# An antibody Fv against an Actinocatenispora N-acetyltransferase domain

The target was an N-acetyltransferase domain-containing protein from Actinocatenispora, possibly just one domain of it. Its site spanned helices, strands and loops, mixing aromatic side chains with many charged ones.

Target sequence: MNTIEVPEVRDAGAVARMHLRAWYETYDQDGSGVDAAWIAQNLGHLGTAAGIDGWAAEIAVARREPERVFCRIVRTITEVGATTDGATAIDAVTGAGTVRADGDAGGGAPVVGFLYGRRADTVTLGPMYLLAEAQGTGVADLLMGEFLGWAGAAPIRLWVSEFNTRAVRFYTRYGFVATGERELWRDRLRNVRMVRPAGG

Starting Fv: VH: EVKLLESGGGLVQPGGSLKLSCAASGFTFGDAYMNWVRQAPGKGLEWIGEIKLPFGLLNYTPSLKDKFIISRDNAKNTLYLQMIKVRSEDTALYYCVRGKDSIEPFESWGQGTLVTVSA VL: QAVVTQESALTTSPGETVTLTCRSSTGAITEEKHVNWVQEKPDHLFTGLIGGTSKRFPGVPARFSGSLIGDKAALTITGAQTEDEAIYFCALNGENGYVFGGGTKLTVL

Predicted structure:
């Protein structure tokens, strides 16, 4: 069973570790243009104090200024996930290249997804990630529904990896269309811009 | 209006350390894409690195990443550049540069702060 | 690491159209490189002109335009003015961040 909530600052560690794991699950595959070593080099800071502090800062802003920053996390509630026999919080931090969802110092069930957004000159969606165990559960649609409610009538823009056709189809279903604008992030990841027009 | 004011430059001996600051105003600092760029005397521009919001993602010119540390303090609207083990070739004007994202990174520039590395 | 090459100097006259170019040692410049153009006026006064290859920053005069021409990026000044006398740098997004060209000194006589 998946639940959606506004994170507390103390959840930053769990969210940062989940964020790094989501990069490995999403991009450590044939055809992405990157591999595990590249991800460790470019995103590995998410598993460090710097990444936890970055997440803590964003969560604090989301709580202090909810009209400017949208942040929701997804937790999975399972009695099996709480056992030492399964995957424990202790094991989640000991592997150099292995990060697992857990219910660590944040005091809750494991974090298995999030959606982040900002309102500045425009509304920006992203990043958004779900771990494999949260995919296909309908929670992505619930997250998007909350985000769209928060965004209101404003146009929304995002970057999505061209490789990630599942994400592209998901955003297309919600009225996002490709603009033709492209980015080659760090000369390796091809991203395309998508926009959902005003008025929804 | 966007304003970027660098400070902390000055004379430093080879092997020394220096921390540069950039006070920012006229925009929401937490939304900005920030860079450090330098210009050595009689030379062109060299990109030092970036700090990307959200989440403080860092990237550096590879030859500089063990010498320079970019950080920020959102409460003070201040970007920092920590320089360590400086050498004579680090003598330059150092610029704080603000953009909207990785596509438009170099919109607004500060006046620069001069670092002189001399024995 | 890429080497970004620009003309060292160009001369034009008021009212003329002049094109500055930017070339990469790693191959043809594509839209994904997101070329930026920056102007330096006397006493190290830097101003952004173009981002995303062709998008003018707010307040930049319409006579400045960015494009791709063949395998190069280009900054075109249509109807150059005397205040356009400056040094112009291009920047390309590469594997390890941005790389600046050496700059083109434009003289308007």

All structures and binding effects here were computed, and none was measured. Binder residues are marked HC (heavy chain) or LC (light chain) and numbered sequentially along each chain, while unmarked residues are the target's. Each step was compared with the parent sequence, the best design up to that point.

At the outset, HC CDR1 lay beside R68 and R118, HC CDR2 reached the helices and R186, and HC CDR3 met W159 and E183. The LC faced the stretch from R182 to R190.

## HC CDR2 and the surrounding loops

Step 1, HC L53->P + HC I103->A, gave a predicted gain and became the parent sequence. The proline rested against R118, where leucine had made no lasting contact, while the alanine gave up isoleucine's packing on W159. The new contact may have outweighed the lost one, but neither substitution was tested alone.

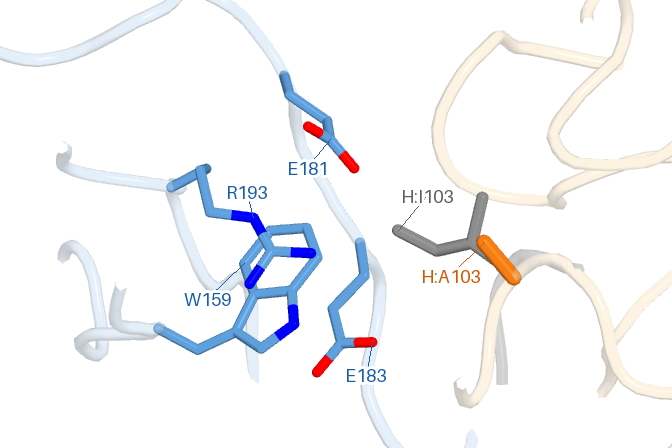
HC I103->A near W159, E181 and E183, with the old side chain gray, the new one orange and target residues blue. Dashes in these pictures mark polar contacts in a single prediction; a bond that most other predictions lack is treated as absent in the text.

Step 2, HC D101->S + LC G94->S, brought a large predicted loss and was discarded. HC D101 had only grazed R157, and LC G94 had grazed R186 and D187. The variant could not be placed reliably on the target, and such faint contacts did not explain why.

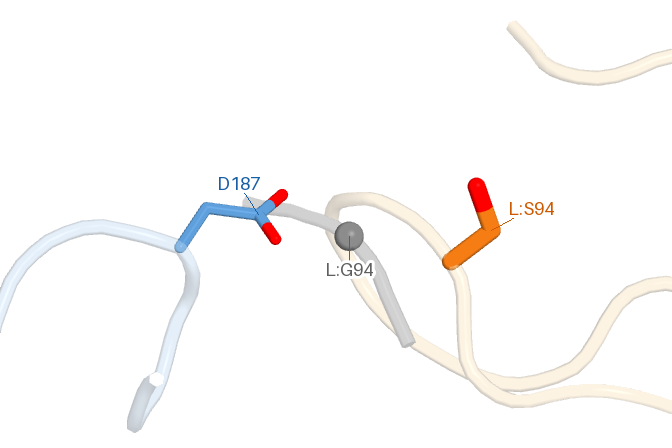
LC G94->S beside D187.

With HC F55->V + LC E32->K in step 3, predicted binding was far weaker, so the parent sequence stayed. HC F55 had nestled among H19, G54, W55, E58, Y116 and P127, and LC E32 had formed a salt bridge with R190. No trustworthy pose emerged, although valine would fill less space and lysine could repel R190.

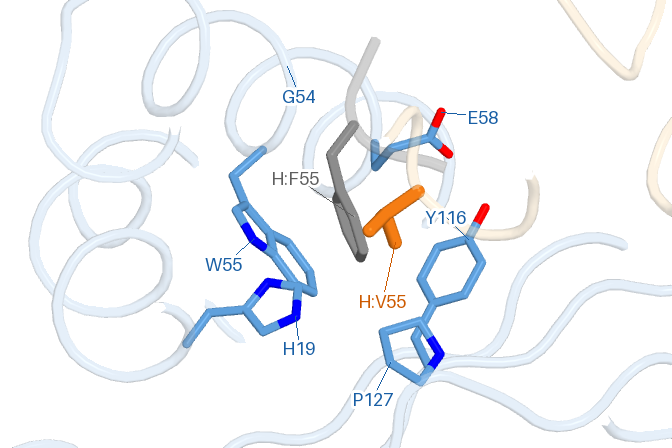
HC F55->V among H19, W55, E58, Y116 and P127.

Step 4, HC F55->Y + LC G94->L, was far inferior by the score and was dropped. The binding geometry was again uncertain. Tyrosine's hydroxyl might have fitted poorly in the HC F55 pocket, or leucine might have strained LC CDR3.

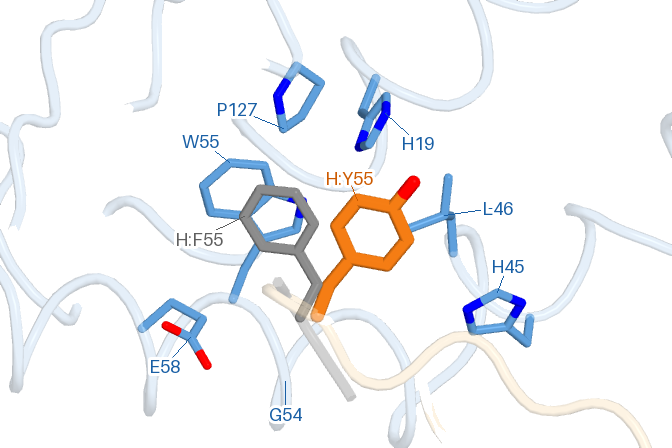
HC F55->Y among H19, H45, L46, W55 and E58.

In step 5, HC P53->E + HC L58->F weakened the modelled interaction and was not kept. Phenylalanine added packing on H45 and preserved the backbone hydrogen bond to R186. However, glutamate lost proline's contact with R118, and HC F55 lost its backbone bond to E58. A nearby opposite charge did not guarantee a salt bridge.

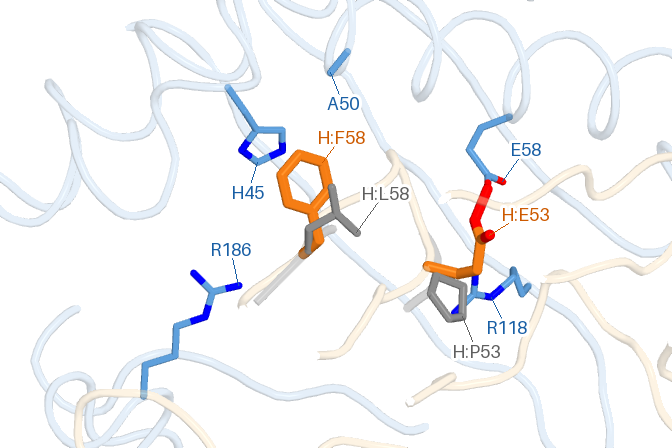
HC L58->F and HC P53->E with H45, E58, R118 and R186.

Step 6, HC F55->L + LC E32->V, was predicted to destabilize the complex greatly and was rejected. Leucine held W55 and E58 but no longer reached H19, G54, Y116 or P127, although HC P54 picked up P127. Valine still lay against R182, E183 and L184, but it had no charge to pair with R190. Either change could have been costly.

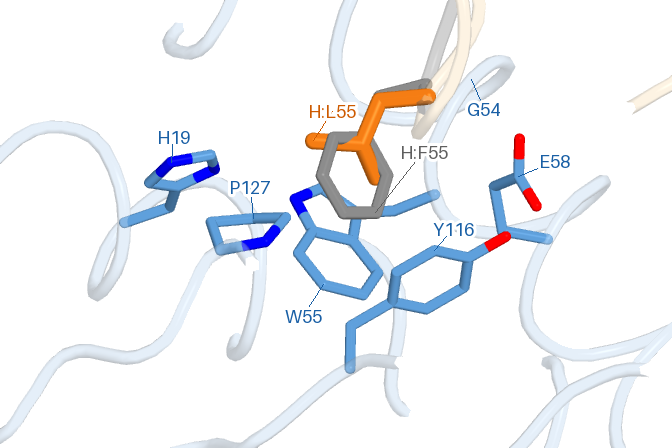
HC F55->L among H19, W55, E58, Y116 and P127.

HC P54->R + HC D101->E, in step 7, produced a large predicted loss and was set aside. HC P54 had sat against E58 and Y116, while HC D101 was peripheral. A long, flexible arginine may have suited the proline's niche poorly, but no dependable pose was available to show this.

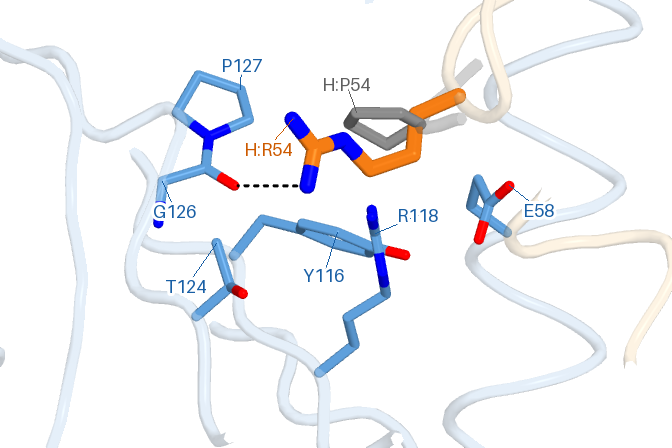
HC P54->R near E58, Y116, R118 and P127.

## The arginines around R118 and R186

Step 8, HC G30->W, made predicted binding much stronger and was carried forward. Glycine had scarcely reached R118, whereas tryptophan spread across R68, R118, R119 and A120. An indole ring can lie against both the aliphatic stem and the flat charged head of arginine, which probably suited this patch. The gain belonged to this lone substitution, and came despite lost packing at E58, H19 and D187.

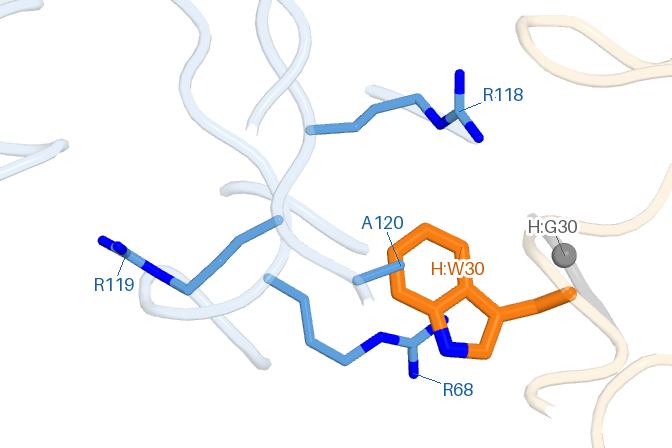
HC G30->W beside R68, R118, R119 and A120.

Step 9, HC N59->G + LC N93->T, was inferior by the score and was discarded. Threonine settled against R186 and D187, improving on asparagine's glancing contacts, and HC E50 gained a salt bridge to R186. Glycine, however, surrendered most of the packing that HC N59 had made on R186, possibly the greater cost.

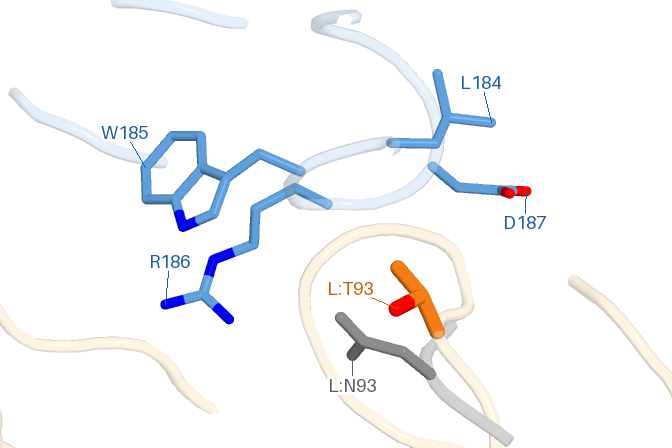
LC N93->T beside L184, W185, R186 and D187.

In step 10, HC N59->W + HC A103->I was predicted to stabilize the complex and became the parent sequence. Tryptophan kept the packing on R186 and added a hydrogen bond to N42, which its ring NH can donate. Isoleucine restored the contact with W159 that alanine had lacked. Nearby, HC E50 paired with R186 and HC L57 met L46, so the credit could not be divided.

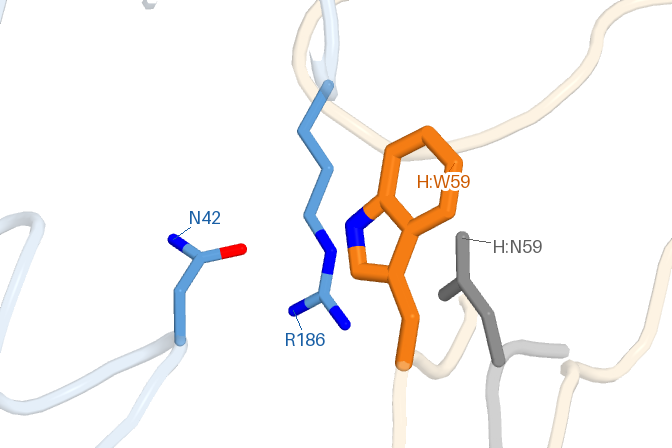
HC N59->W with N42 and R186.

## The D187 loop and the helical pocket

Step 11, LC N93->P + LC E95->K, left predicted binding about unchanged and was not adopted. Proline lost the hydrogen bond to the L184 backbone and most contact with D187. Lysine kept the backbone bond to D187 but lost glutamate's salt bridge with R188. These side-chain interactions appeared dispensable.

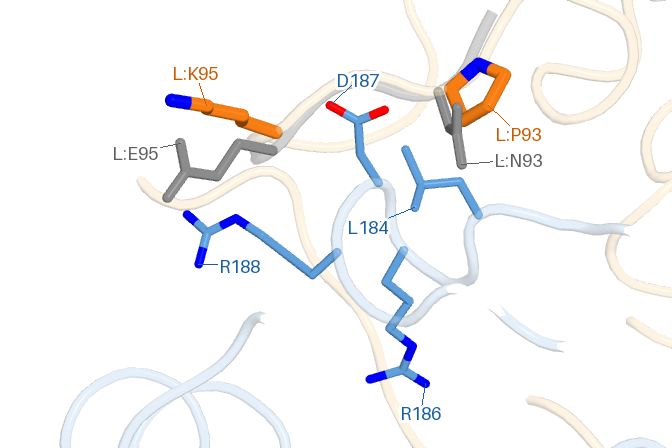
LC E95->K and LC N93->P beside L184, R186, D187 and R188.

With HC P54->F + LC E95->N in step 12, the modelled interaction got much weaker, and the parent sequence stood. Phenylalanine touched R118 as well as Y116, but asparagine lost the bonds to D187 and R188. Contacts of HC E50 with R186, HC F55 with H19 and HC L57 with L46 also disappeared. Since the R188 bridge had seemed expendable, displacement of HC CDR2 by the bulky ring was a plausible cause.

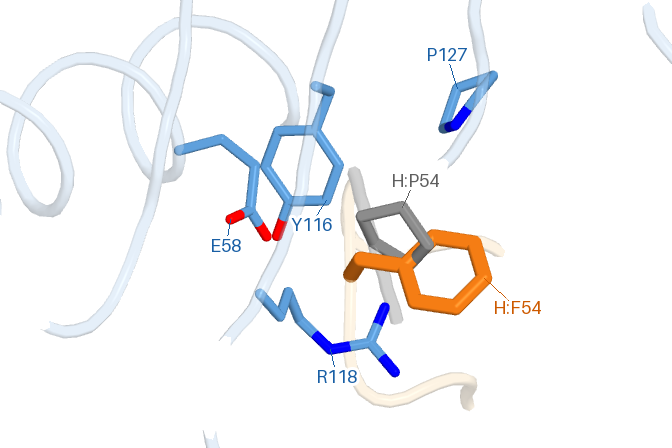
HC P54->F near E58, Y116, R118 and P127.

Step 13, HC F55->Q + LC N93->H, gave a large predicted loss and was dropped. Glutamine lost H19, Y116 and the backbone bond to E58, and the HC E50 bridge to R186 broke. Histidine exchanged asparagine's bond to the L184 backbone for one to the D187 backbone. A polar amide in the aromatic-lined pocket was the likelier problem.

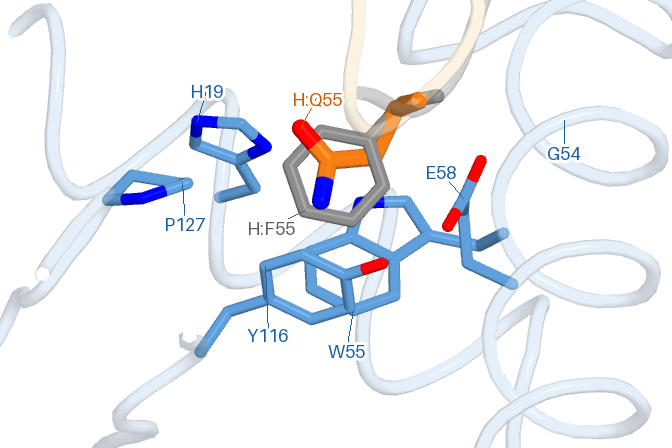
HC F55->Q among H19, W55, E58, Y116 and P127.

Step 14, HC F55->L + LC G94->R, was about level by the score, so the parent sequence remained. Leucine again packed only on W55 and E58, keeping its backbone bond, while arginine skimmed R186 and D187 as glycine had. Leucine was therefore tolerable here, which pointed toward LC E32->V as the trouble in step 6, although the parent sequence had changed since then.

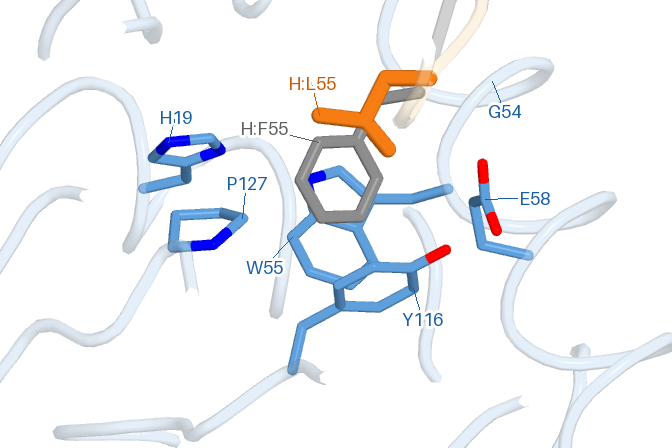
HC F55->L within reach of H19, W55, E58, Y116 and P127.

## The flanks of the site

In step 15, HC W59->G weakened predicted binding and was rejected. Glycine lost the hydrogen bond to N42 and nearly all packing on R186. The bonds from HC L58 to R186 and from LC N93 to L184 went too. This single substitution isolated the tryptophan's value over glycine and suggested that it steadied neighbouring contacts.

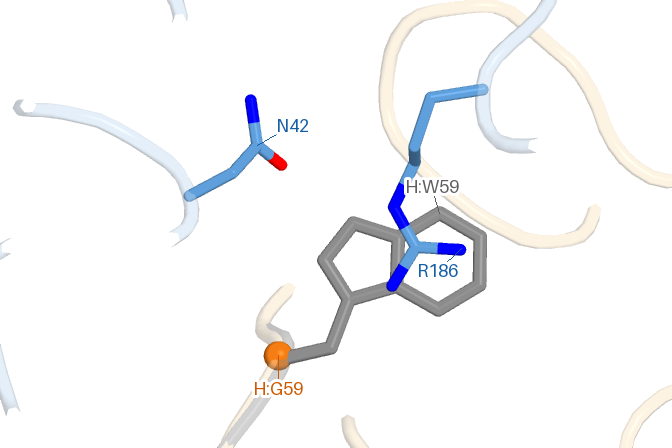
HC W59->G with N42 and R186.

Step 16, HC W30->G + LC N93->S, made no appreciable predicted difference and was not carried forward. Glycine abandoned R68 and R118, and serine lost asparagine's hold on L184 and D187. A new salt bridge from HC D31 to R68 and packing of HC L57 on L43 may have compensated, but the contacts did not fully explain the contrast with step 8.

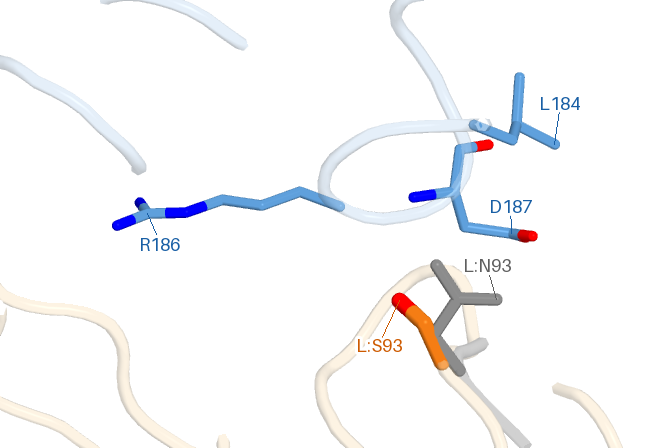
LC N93->S beside L184, R186 and D187.

For step 17, HC I103->K + LC K33->Y, predicted binding was far weaker, and the pair was discarded. The new lysine left W159 for a salt bridge with E181, while tyrosine forfeited the bridge to D187. HC E50 and HC L57 also lost R186 and L46. The new ion pair seemingly could not replace these contacts, though neither substitution could be blamed alone.

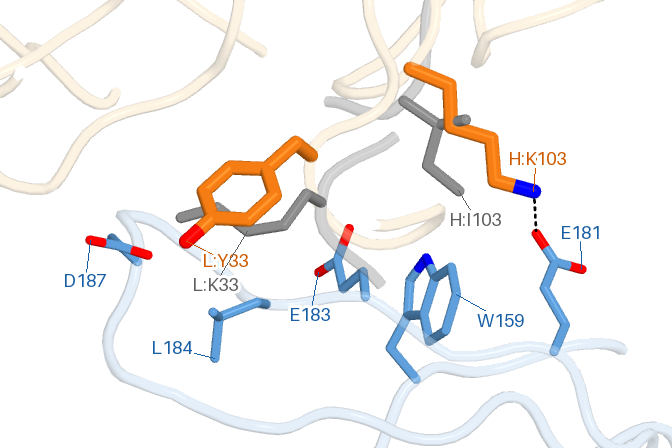
HC I103->K and LC K33->Y with W159, E181, E183 and D187.

## The interface as a whole

The best design was that of step 10, which differed from the start by HC G30->W + HC L53->P + HC N59->W. Its predicted binding was much stronger than the starting Fv's, and its interface was modelled with confidence.

Final Fv: VH: EVKLLESGGGLVQPGGSLKLSCAASGFTFWDAYMNWVRQAPGKGLEWIGEIKPPFGLLWYTPSLKDKFIISRDNAKNTLYLQMIKVRSEDTALYYCVRGKDSIEPFESWGQGTLVTVSA VL: QAVVTQESALTTSPGETVTLTCRSSTGAITEEKHVNWVQEKPDHLFTGLIGGTSKRFPGVPARFSGSLIGDKAALTITGAQTEDEAIYFCALNGENGYVFGGGTKLTVL

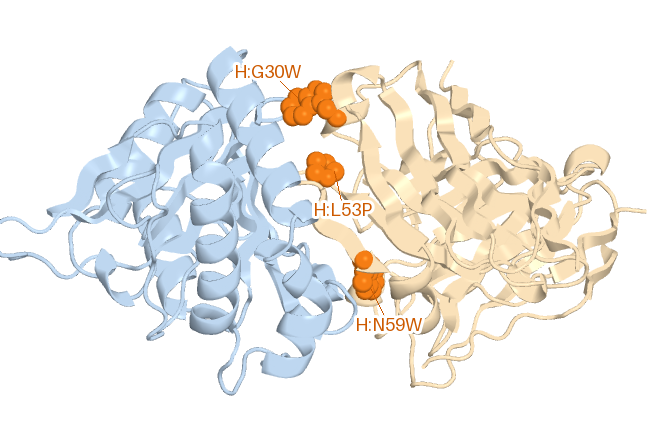
The final complex, with the target pale blue, the binder pale orange and side chains that differ from the start as orange spheres.

The predictions favored large aromatics against the target's arginines. Tryptophan at HC 59 spanned N42 and R186, and tryptophan at HC 30 covered R68 and R118, although its benefit depended on context. Between them, the preferred design had prolines at HC 53 and HC 54 against R118 and Y116, and a hydrophobic HC 55 in the pocket by W55 and E58. Phenylalanine filled that pocket, and leucine was tolerated in one setting. Isoleucine at HC 103 met W159, though a variant with alanine had also advanced.

Around this core, the favored design matched charges, pairing HC D31 with R118, HC E50 with R186, LC E32 with R190 and LC K33 with D187. LC 93 to 95 looked more forgiving. The predictions argued against glycine at HC 59 and, less certainly because those substitutions came in pairs, against bulk at HC 54, polar groups or valine at HC 55, and removing the charge partners of R190 and D187.